Minibinder variants against a phage transglycosylase SLT domain-containing protein

The starting design is a 77-residue minibinder that rests its first and third helices against a largely helical patch of the target, a transglycosylase SLT domain-containing protein from an uncultured Caudovirales phage.

Starting design: NVDKAELRALEKTLEKIVALVEKKINGEDVDEDELKALKDEFKRQAEKIVGNGPDLDSVDGKKVKTYMRRFELMQPF

Target sequence: MTAVLAMAVASVVANPVPEAWVDAVEHVESGGRNISGDKGKAAGVFQFWSVAWADCSKVRAKAGLPVHPYHKATDRKVAREYARTWLTYLRNRLTIEIGRPASAAETWLAYNLGLTGFKAVGYQWAFVPSDKFSKALTIQQLANKKK

In silico complex, binder last:
Amino acid sequence: MTAVLAMAVASVVANPVPEAWVDAVEHVESGGRNISGDKGKAAGVFQFWSVAWADCSKVRAKAGLPVHPYHKATDRKVAREYARTWLTYLRNRLTIEIGRPASAAETWLAYNLGLTGFKAVGYQWAFVPSDKFSKALTIQQLANKKK
Amino acid sequence: NVDKAELRALEKTLEKIVALVEKKINGEDVDEDELKALKDEFKRQAEKIVGNGPDLDSVDGKKVKTYMRRFELMQPF
Repeated sequence: MTAVLAMAVASVVANPVPEAWVDAVEHVESGGRNISGDKGKAAGVFQFWSVAWADCSKVRAKAGLPVHPYHKATDRKVAREYARTWLTYLRNRLTIEIGRPASAAETWLAYNLGLTGFKAVGYQWAFVPSDKFSKALTIQQLANKKK
Repeated sequence: NVDKAELRALEKTLEKIVALVEKKINGEDVDEDELKALKDEFKRQAEKIVGNGPDLDSVDGKKVKTYMRRFELMQPF
């Protein structure tokens, strides 16, 4: 696992996810509004949970990027930097796990369900819970459009 | 009740449809005849399951309803 984690971290700065993916995730998570969700456990425009923020901080530290406390999840600029890092890391982890480049929809599902939660459905967005399927479709469409 | 083997077949068909639609949204070439055939097969499978008169409020019946709704989202592609 150390080599897999190192590979997933190695390109966080060099090969970030497209900004369209970050925009799509912001849209689906909050509609761009700086809100509290999930019974107060999710914060900001990207709806970070404190555990995900802490894990993202570990990735950022290893990549030589600035680290911020969780309360900065409500600061739009800081939250976007964290979302970019976290989505890039998850894309890299998924890409290794599935043996092909992860899509925007798949990356967002790992963001929303956690890697463990997405693995539980075999990394198949066809079988995700409830409203996650239509949101994954929205992510995929937004990620592949320019306006 | 819903036949387990028929439910698994429906799930496999939906999985294949979603995979092709994802490629299509991503701008990749897909076999349009294959996609059409999978959509037709999904309709046939769903009609057979529903035609058996199962309890659609059961756990497996709710899955069938969910998969049919997801299929409808895939139809335009």

On binder helix 1, E11 and E15 meet target F127, with E15 also reaching Q124. Binder L14 touches target A126, and V18 sits against W125, A126 and F133. Binder E22 hydrogen-bonds to target S103 and W125 near the like-charged E106, while I25 lies against Q140 and Q141.

On binder helix 3, Y67 meets target F127, and R70 hydrogen-bonds to the backbone of A126, V128 and S130. Binder L73, M74 and the terminal loop residue F77 together cover target F133, S134 and L137.

All structures and binding outcomes here are computational estimates, and none has been measured. Each step mutates the best design so far, called the reference, and is compared with it.

1. Q: What does L73F do on binder helix 3? A: It is predicted to be highly damaging. Leucine rests against target F133 and S134, whereas the mutant has no reliably modelled complex. The rigid ring may fit this spot poorly, though there are no new contacts to confirm that. The starting design remains the reference.

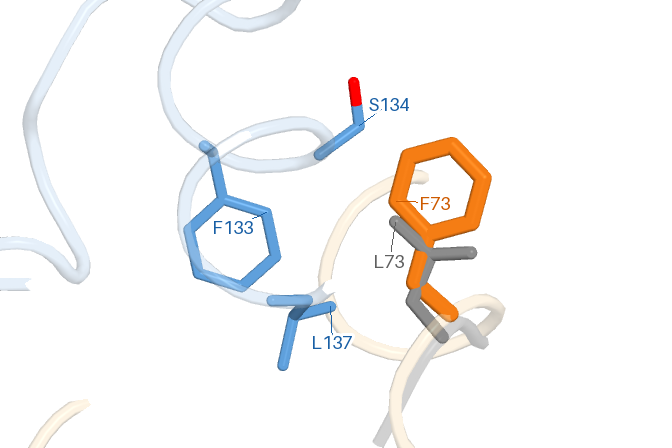
L73F is shown with the old side chain in gray, the new one in orange, and target F133, S134 and L137 in blue. Throughout, dashed lines are the polar contacts of just the one model drawn; the text counts only contacts that most of the models share.

2. Q: How does I25V on helix 1 fare? A: It is predicted to diminish binding sharply, and it is dropped. Isoleucine lies along target Q140 and Q141, but with valine the binder cannot be placed confidently. Valine keeps the branching and loses one carbon, which suggests that reach matters here.

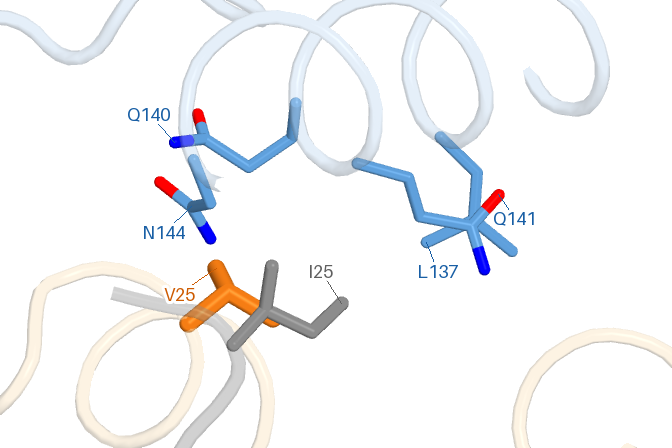
I25V is shown with target L137, Q140, Q141 and N144.

3. Q: What about I25S at the same position? A: This is predicted to be very harmful, so I25 stays. No dependable binding arrangement emerges. Small, polar serine probably cannot replace the hydrocarbon surface that isoleucine offers to target Q140 and Q141.

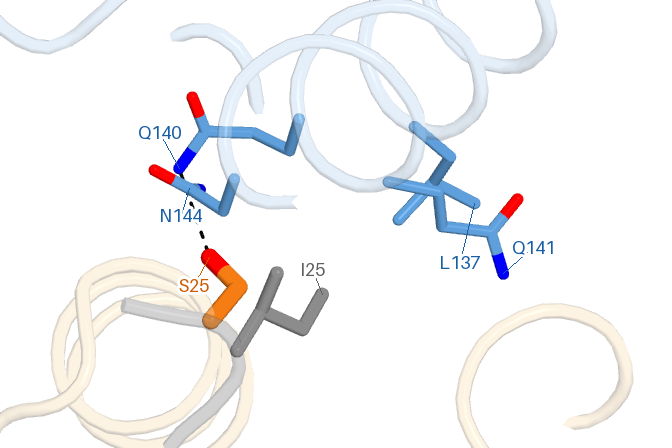
I25S appears beside target L137, Q140, Q141 and N144.

4. Q: What happens when E11D, E15Q and L73E are combined? A: Severe damage to binding is predicted, and none is kept. The original residues touch target F127, Q124, F133 and S134, while the mutant's placement is uncertain. Putting a charge against the ring of F133 is a plausible cost, but this step cannot separate the mutations.

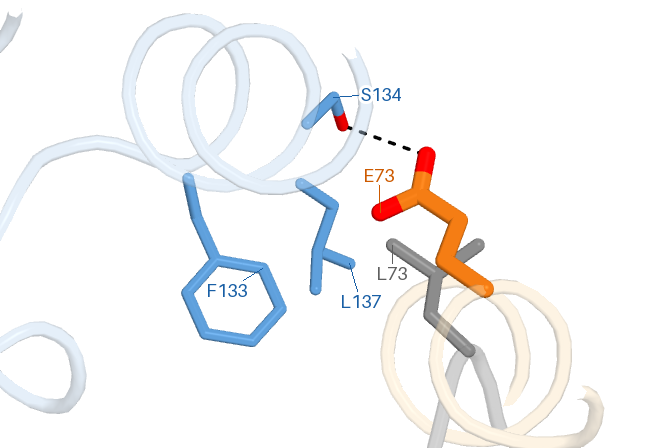
L73E is shown with target F133, S134 and L137.

5. Q: How does the design respond to V18M on helix 1? A: The mutation is predicted to be strongly harmful, and V18 is retained. Valine nestles among target W125, A126 and F133, and methionine yields no trustworthy complex. The space by these aromatic rings may call for a compact side chain.

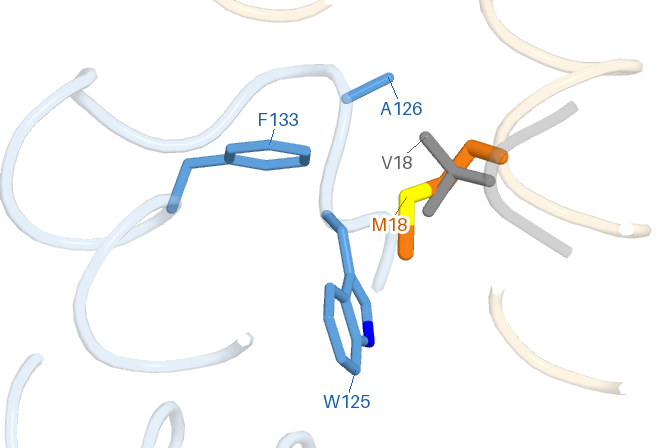
V18M is drawn with target W125, A126 and F133.

6. Q: What is the effect of E15V on helix 1? A: It is predicted to boost binding greatly. Glutamate touches target Q124 and F127, and valine touches only F127. A nonpolar side chain probably suits that ring better than a carboxylate, which is costly to shield from water. Elsewhere, binder E22 settles against target S103 and gains a backbone hydrogen bond with Q140, while binder V18 loses touch with A126. The E15V design becomes the reference.

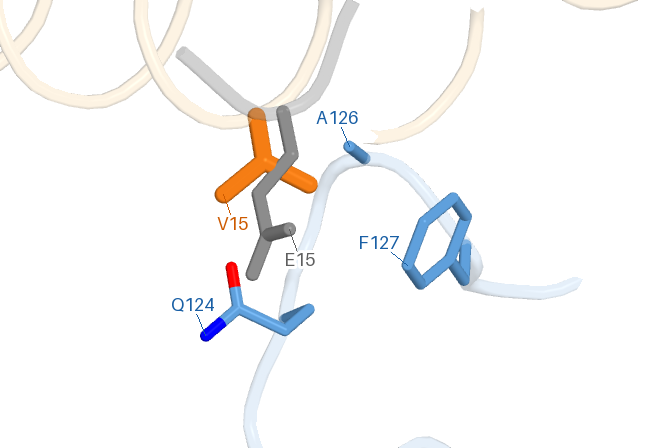
E15V is shown with target Q124, A126 and F127.

7. Q: What follows from I25L, which exchanges isomers? A: A large loss of binding is predicted, so the reference stands. Isoleucine now contacts target Q140, Q141 and N144. Leucine still meets the glutamines and has a backbone hydrogen bond with N144, but binder E22 loses its hold on Q140 and L14 leaves A126. Binder V18 regains target A126 and R70 adds a hydrogen bond to S130, evidently without compensating. Moving the branch point may shift how the helix sits.

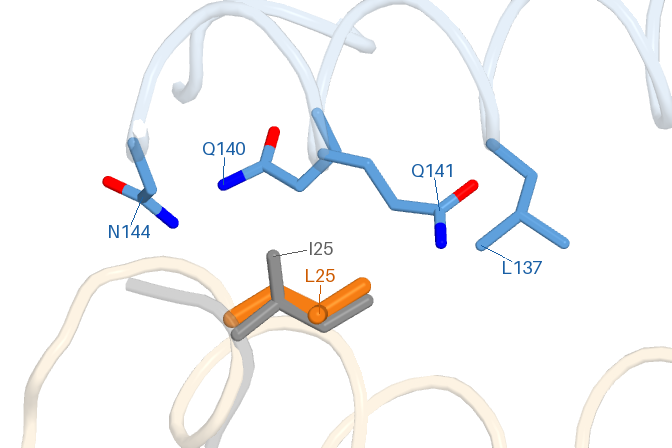
I25L appears with target L137, Q140, Q141 and N144.

8. Q: How do I25T, R70N and F77I perform together? A: The combination is predicted to be advantageous and becomes the reference. T25 gives up target Q141 but hydrogen-bonds to Q140 and, through the backbone, to N144. The shorter, neutral N70 keeps arginine's contact with target F133 and its bonds to the backbone of A126 and V128, and now bonds to the S130 side chain. I77 keeps target L137 and loses Q141. Elsewhere, binder N26 bonds to target Q140 as E22 withdraws from it, V15 reaches Q124, and V18 meets A126. No single mutation can take the credit.

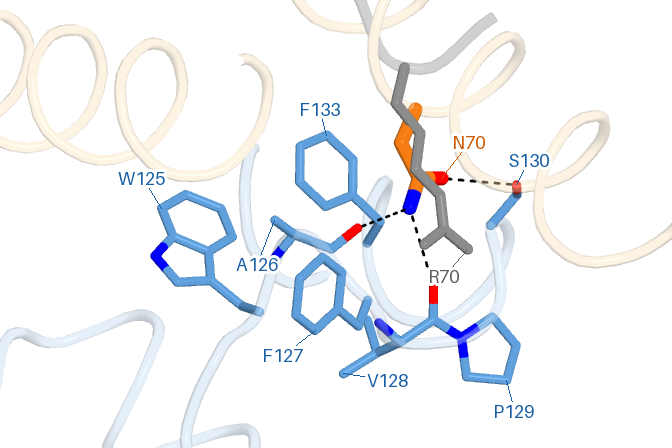
R70N is shown with target W125 through S130 and F133.

9. Q: What does T25I, a return to the original residue, do in this setting? A: It is predicted to be helpful and is carried forward. Isoleucine gives up threonine's hydrogen bonds but lies against both target Q140 and Q141. Binder E22 regains Q140, while losing its close fit to S103 and its bond to W125. A well-shaped nonpolar surface seems more valuable here than hydrogen bonding, even beside polar partners. This new reference differs from that of step 6 only by R70N and F77I, so the gain in step 8 probably came from one or both.

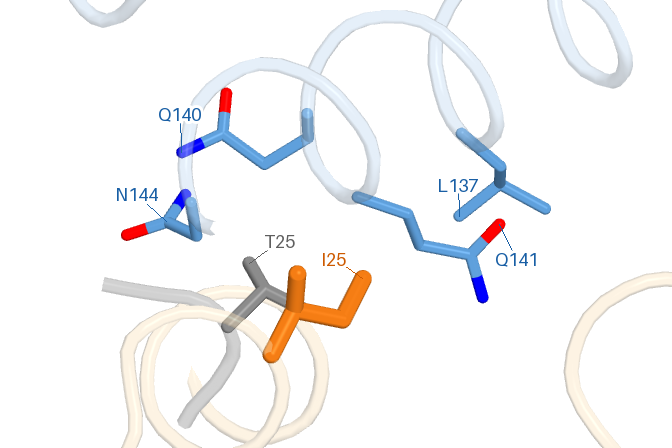
T25I is drawn beside target L137, Q140, Q141 and N144.

10. Q: What comes of reversing a charge on helix 3 with R69D? A: It is predicted to be tolerated, with no clear gain, so R69 stays. Arginine rests against target S130, whereas aspartate only grazes it, and binder N70 loses its hydrogen bond to that serine. Neither interaction appears decisive.

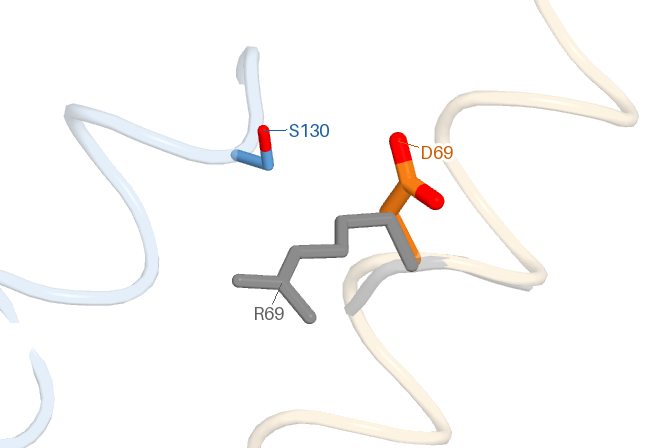
R69D is shown next to target S130.

11. Q: How does the set E11Q, I25W and L73I fare? A: It is predicted to diminish binding greatly and is discarded. Q11 still meets target F127, and I73 retains S130, F133 and S134. W25 keeps target Q141 and adds a backbone hydrogen bond with N144, but loses Q140. Binder E22 also loses Q140, and M74 loses L137. Tryptophan's bulk or the altered branching at position 73 may disturb the fit.

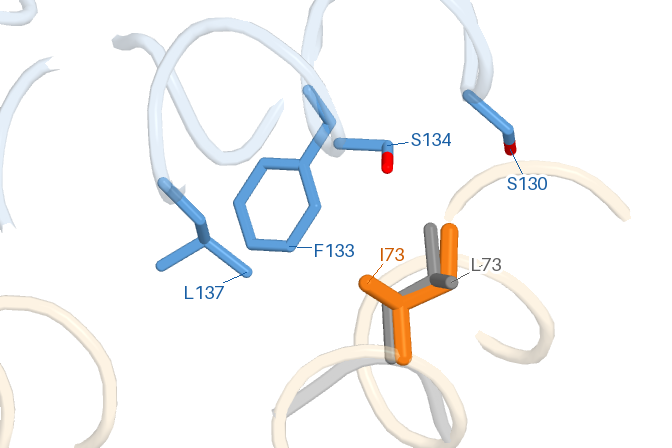
L73I appears with target S130, F133, S134 and L137.

12. Q: What does E11Q do alone? A: It is predicted to be harmless, and the reference is unchanged. Glutamine lies against target F127 as glutamate does, so the charge seems dispensable. This points to I25W, L73I or both as the likely trouble in step 11.

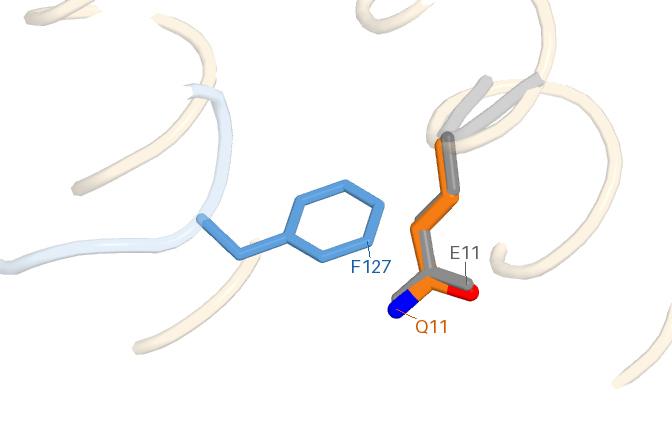
E11Q is shown beside target F127.

13. Q: What is the result of combining E22W, I25M and L73F? A: Together they are predicted to be highly damaging, and none is adopted. W22 removes the like-charge pairing with target E106 and adds contact with S103. M25 extends to target L137 and has a backbone hydrogen bond with N144, while F73 keeps leucine's partners. Binder L14 gains target F127, but N26 loses its bond to Q140 and M74 leaves L137. The new side chains may make their contacts by displacing useful neighbours. L73F was also harmful alone, in the starting design.

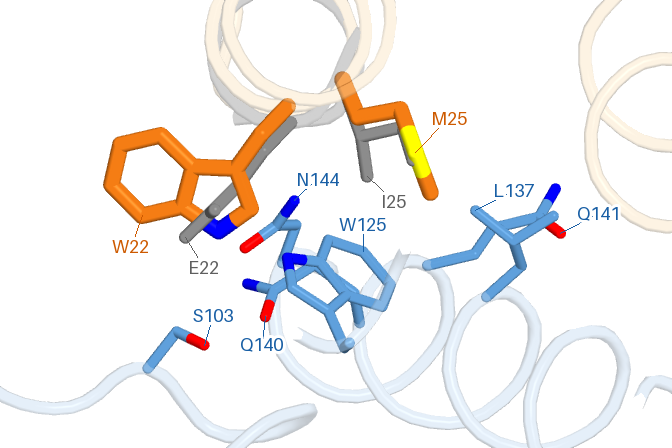
I25M and E22W are drawn with target S103, W125, L137, Q140, Q141 and N144.

14. Q: What happens with L14S, N26S and N70W? A: Predicted binding falls steeply, so the reference holds. In the reference, L14 touches target A126, N26 hydrogen-bonds to Q140 and N144, and N70 bonds to A126, V128 and S130. The mutant cannot be positioned reliably. Serine may be too short at either site, and tryptophan is unlikely to reproduce asparagine's bonds, but each mutation's share is unknown.

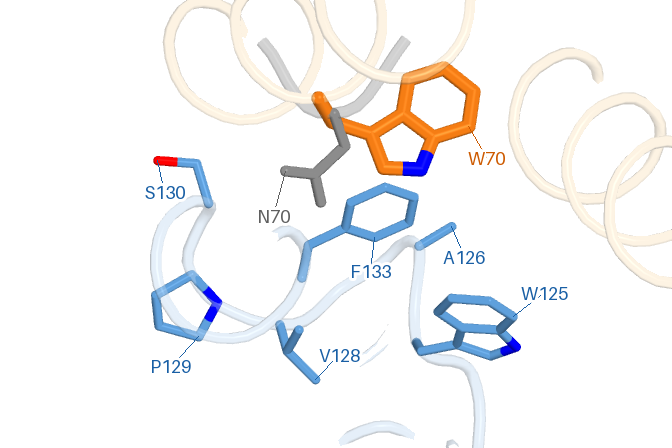
N70W is shown with target W125, A126, V128, P129, S130 and F133.

15. Q: How does V15L compare with the reference? A: It is predicted to be tolerated without being advantageous, so V15 is kept. Both residues touch target Q124 and F127. Binder L14 gains F127, while E22 loses Q140. This position seems to accept nonpolar side chains of somewhat different sizes.

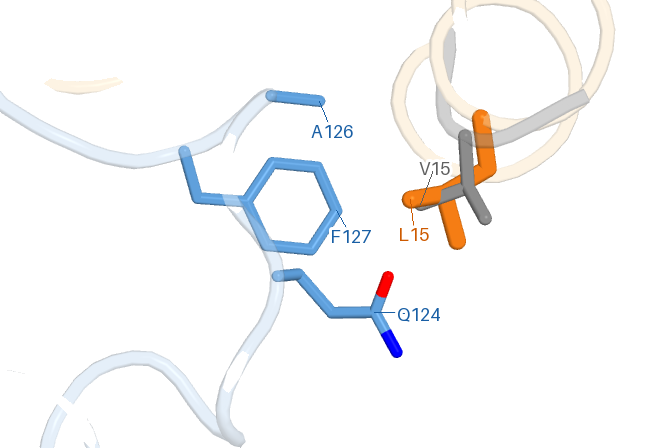
V15L appears beside target Q124, A126 and F127.

16. Q: What does T66V on helix 3 change? A: The predicted effect is neutral, and T66 remains. Either side chain only brushes the target stretch from F127 to S130, which probably explains why replacing a hydroxyl with a methyl matters little. Binder E22 again loses target Q140 at no evident cost.

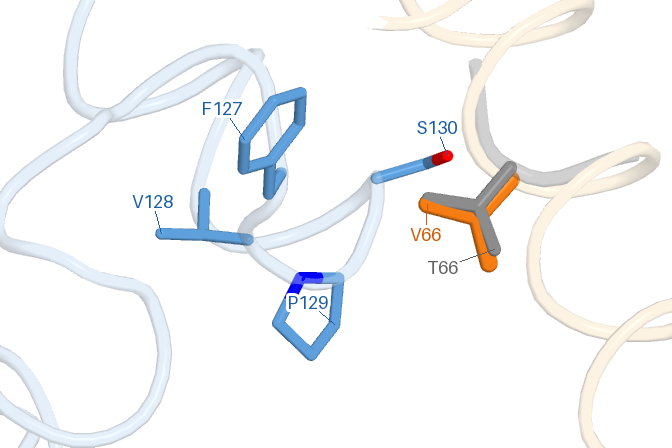
T66V is drawn with target F127, V128, P129 and S130.

17. Q: What is the effect of E22N on helix 1? A: It is predicted to be harmless but no improvement, and it is not kept. Asparagine removes the negative charge near target E106 and stays against W125, but does not reach Q140. Either the repulsion is mild, or its relief is offset by the shorter reach.

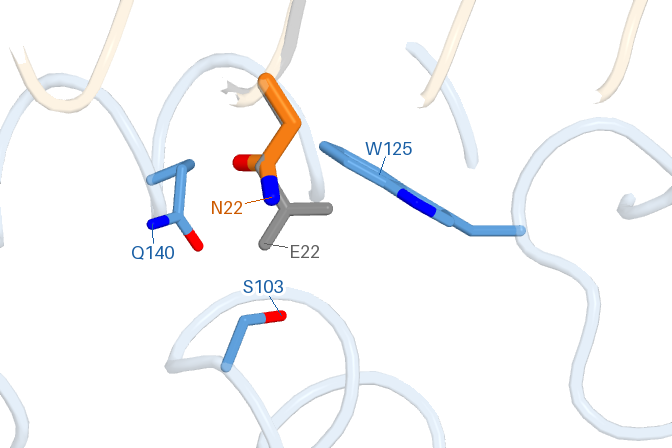
E22N is shown with target S103, W125 and Q140.

18. Q: How do E11M, E22K and I25V fare together? A: They are predicted to be harmful, and the reference stays. K22 forms a salt bridge with target E106 and keeps W125, but loses Q140 and comes near the positive R100. M11 still meets target F127, and V25 still meets Q140 and Q141. Binder L73 loses target S130, and M74 loses L137. Step 2 makes I25V a suspect, although the mutations are not separated here.

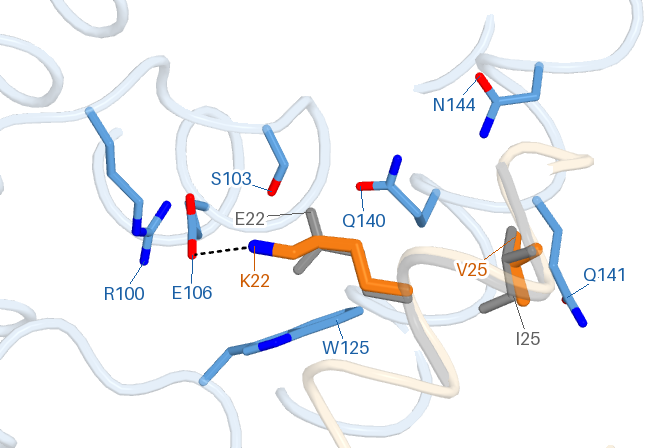
E22K and I25V appear with target R100, S103, E106, W125, Q140, Q141 and N144.

The best design overall is the reference from step 9. It carries E15V, R70N and F77I, has a confidently modelled interface, and is predicted to bind far better than the start.

Final design: NVDKAELRALEKTLVKIVALVEKKINGEDVDEDELKALKDEFKRQAEKIVGNGPDLDSVDGKKVKTYMRNFELMQPI

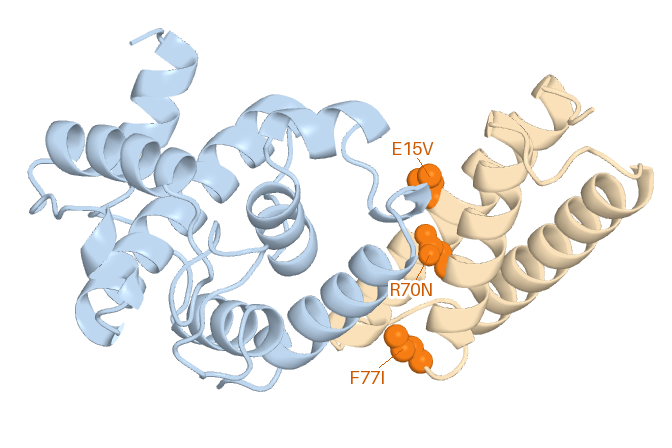
The whole final complex is shown with the target in pale blue, the binder in pale orange, and the side chains that differ from the start as orange spheres.

The predictions favor a closely fitted, mostly nonpolar binder face over target W125, A126, F127, F133 and L137. Binder L14, V15, V18, Y67, L73, M74 and I77 supply it. Single mutations support valine or leucine at position 15, compact valine over methionine at 18, and leucine over phenylalanine at 73. At binder position 25, against target Q140 and Q141, isoleucine is preferred to valine, serine, leucine and threonine.

Around this face, the favored design uses short amides for hydrogen bonds: binder N70 to the target's A126 to S130 stretch, and N26 to Q140 and N144. Neither position was changed alone, so their individual value is uncertain. Binder positions 11, 22, 66 and 69 each tolerate a substitution without gaining from it.

The predictions argue against glutamate at binder position 15, added bulk at 18 or 73, and reshaping position 25. They also caution against combinations that pull binder M74 away from target L137, even when these bring extra contacts or a salt bridge.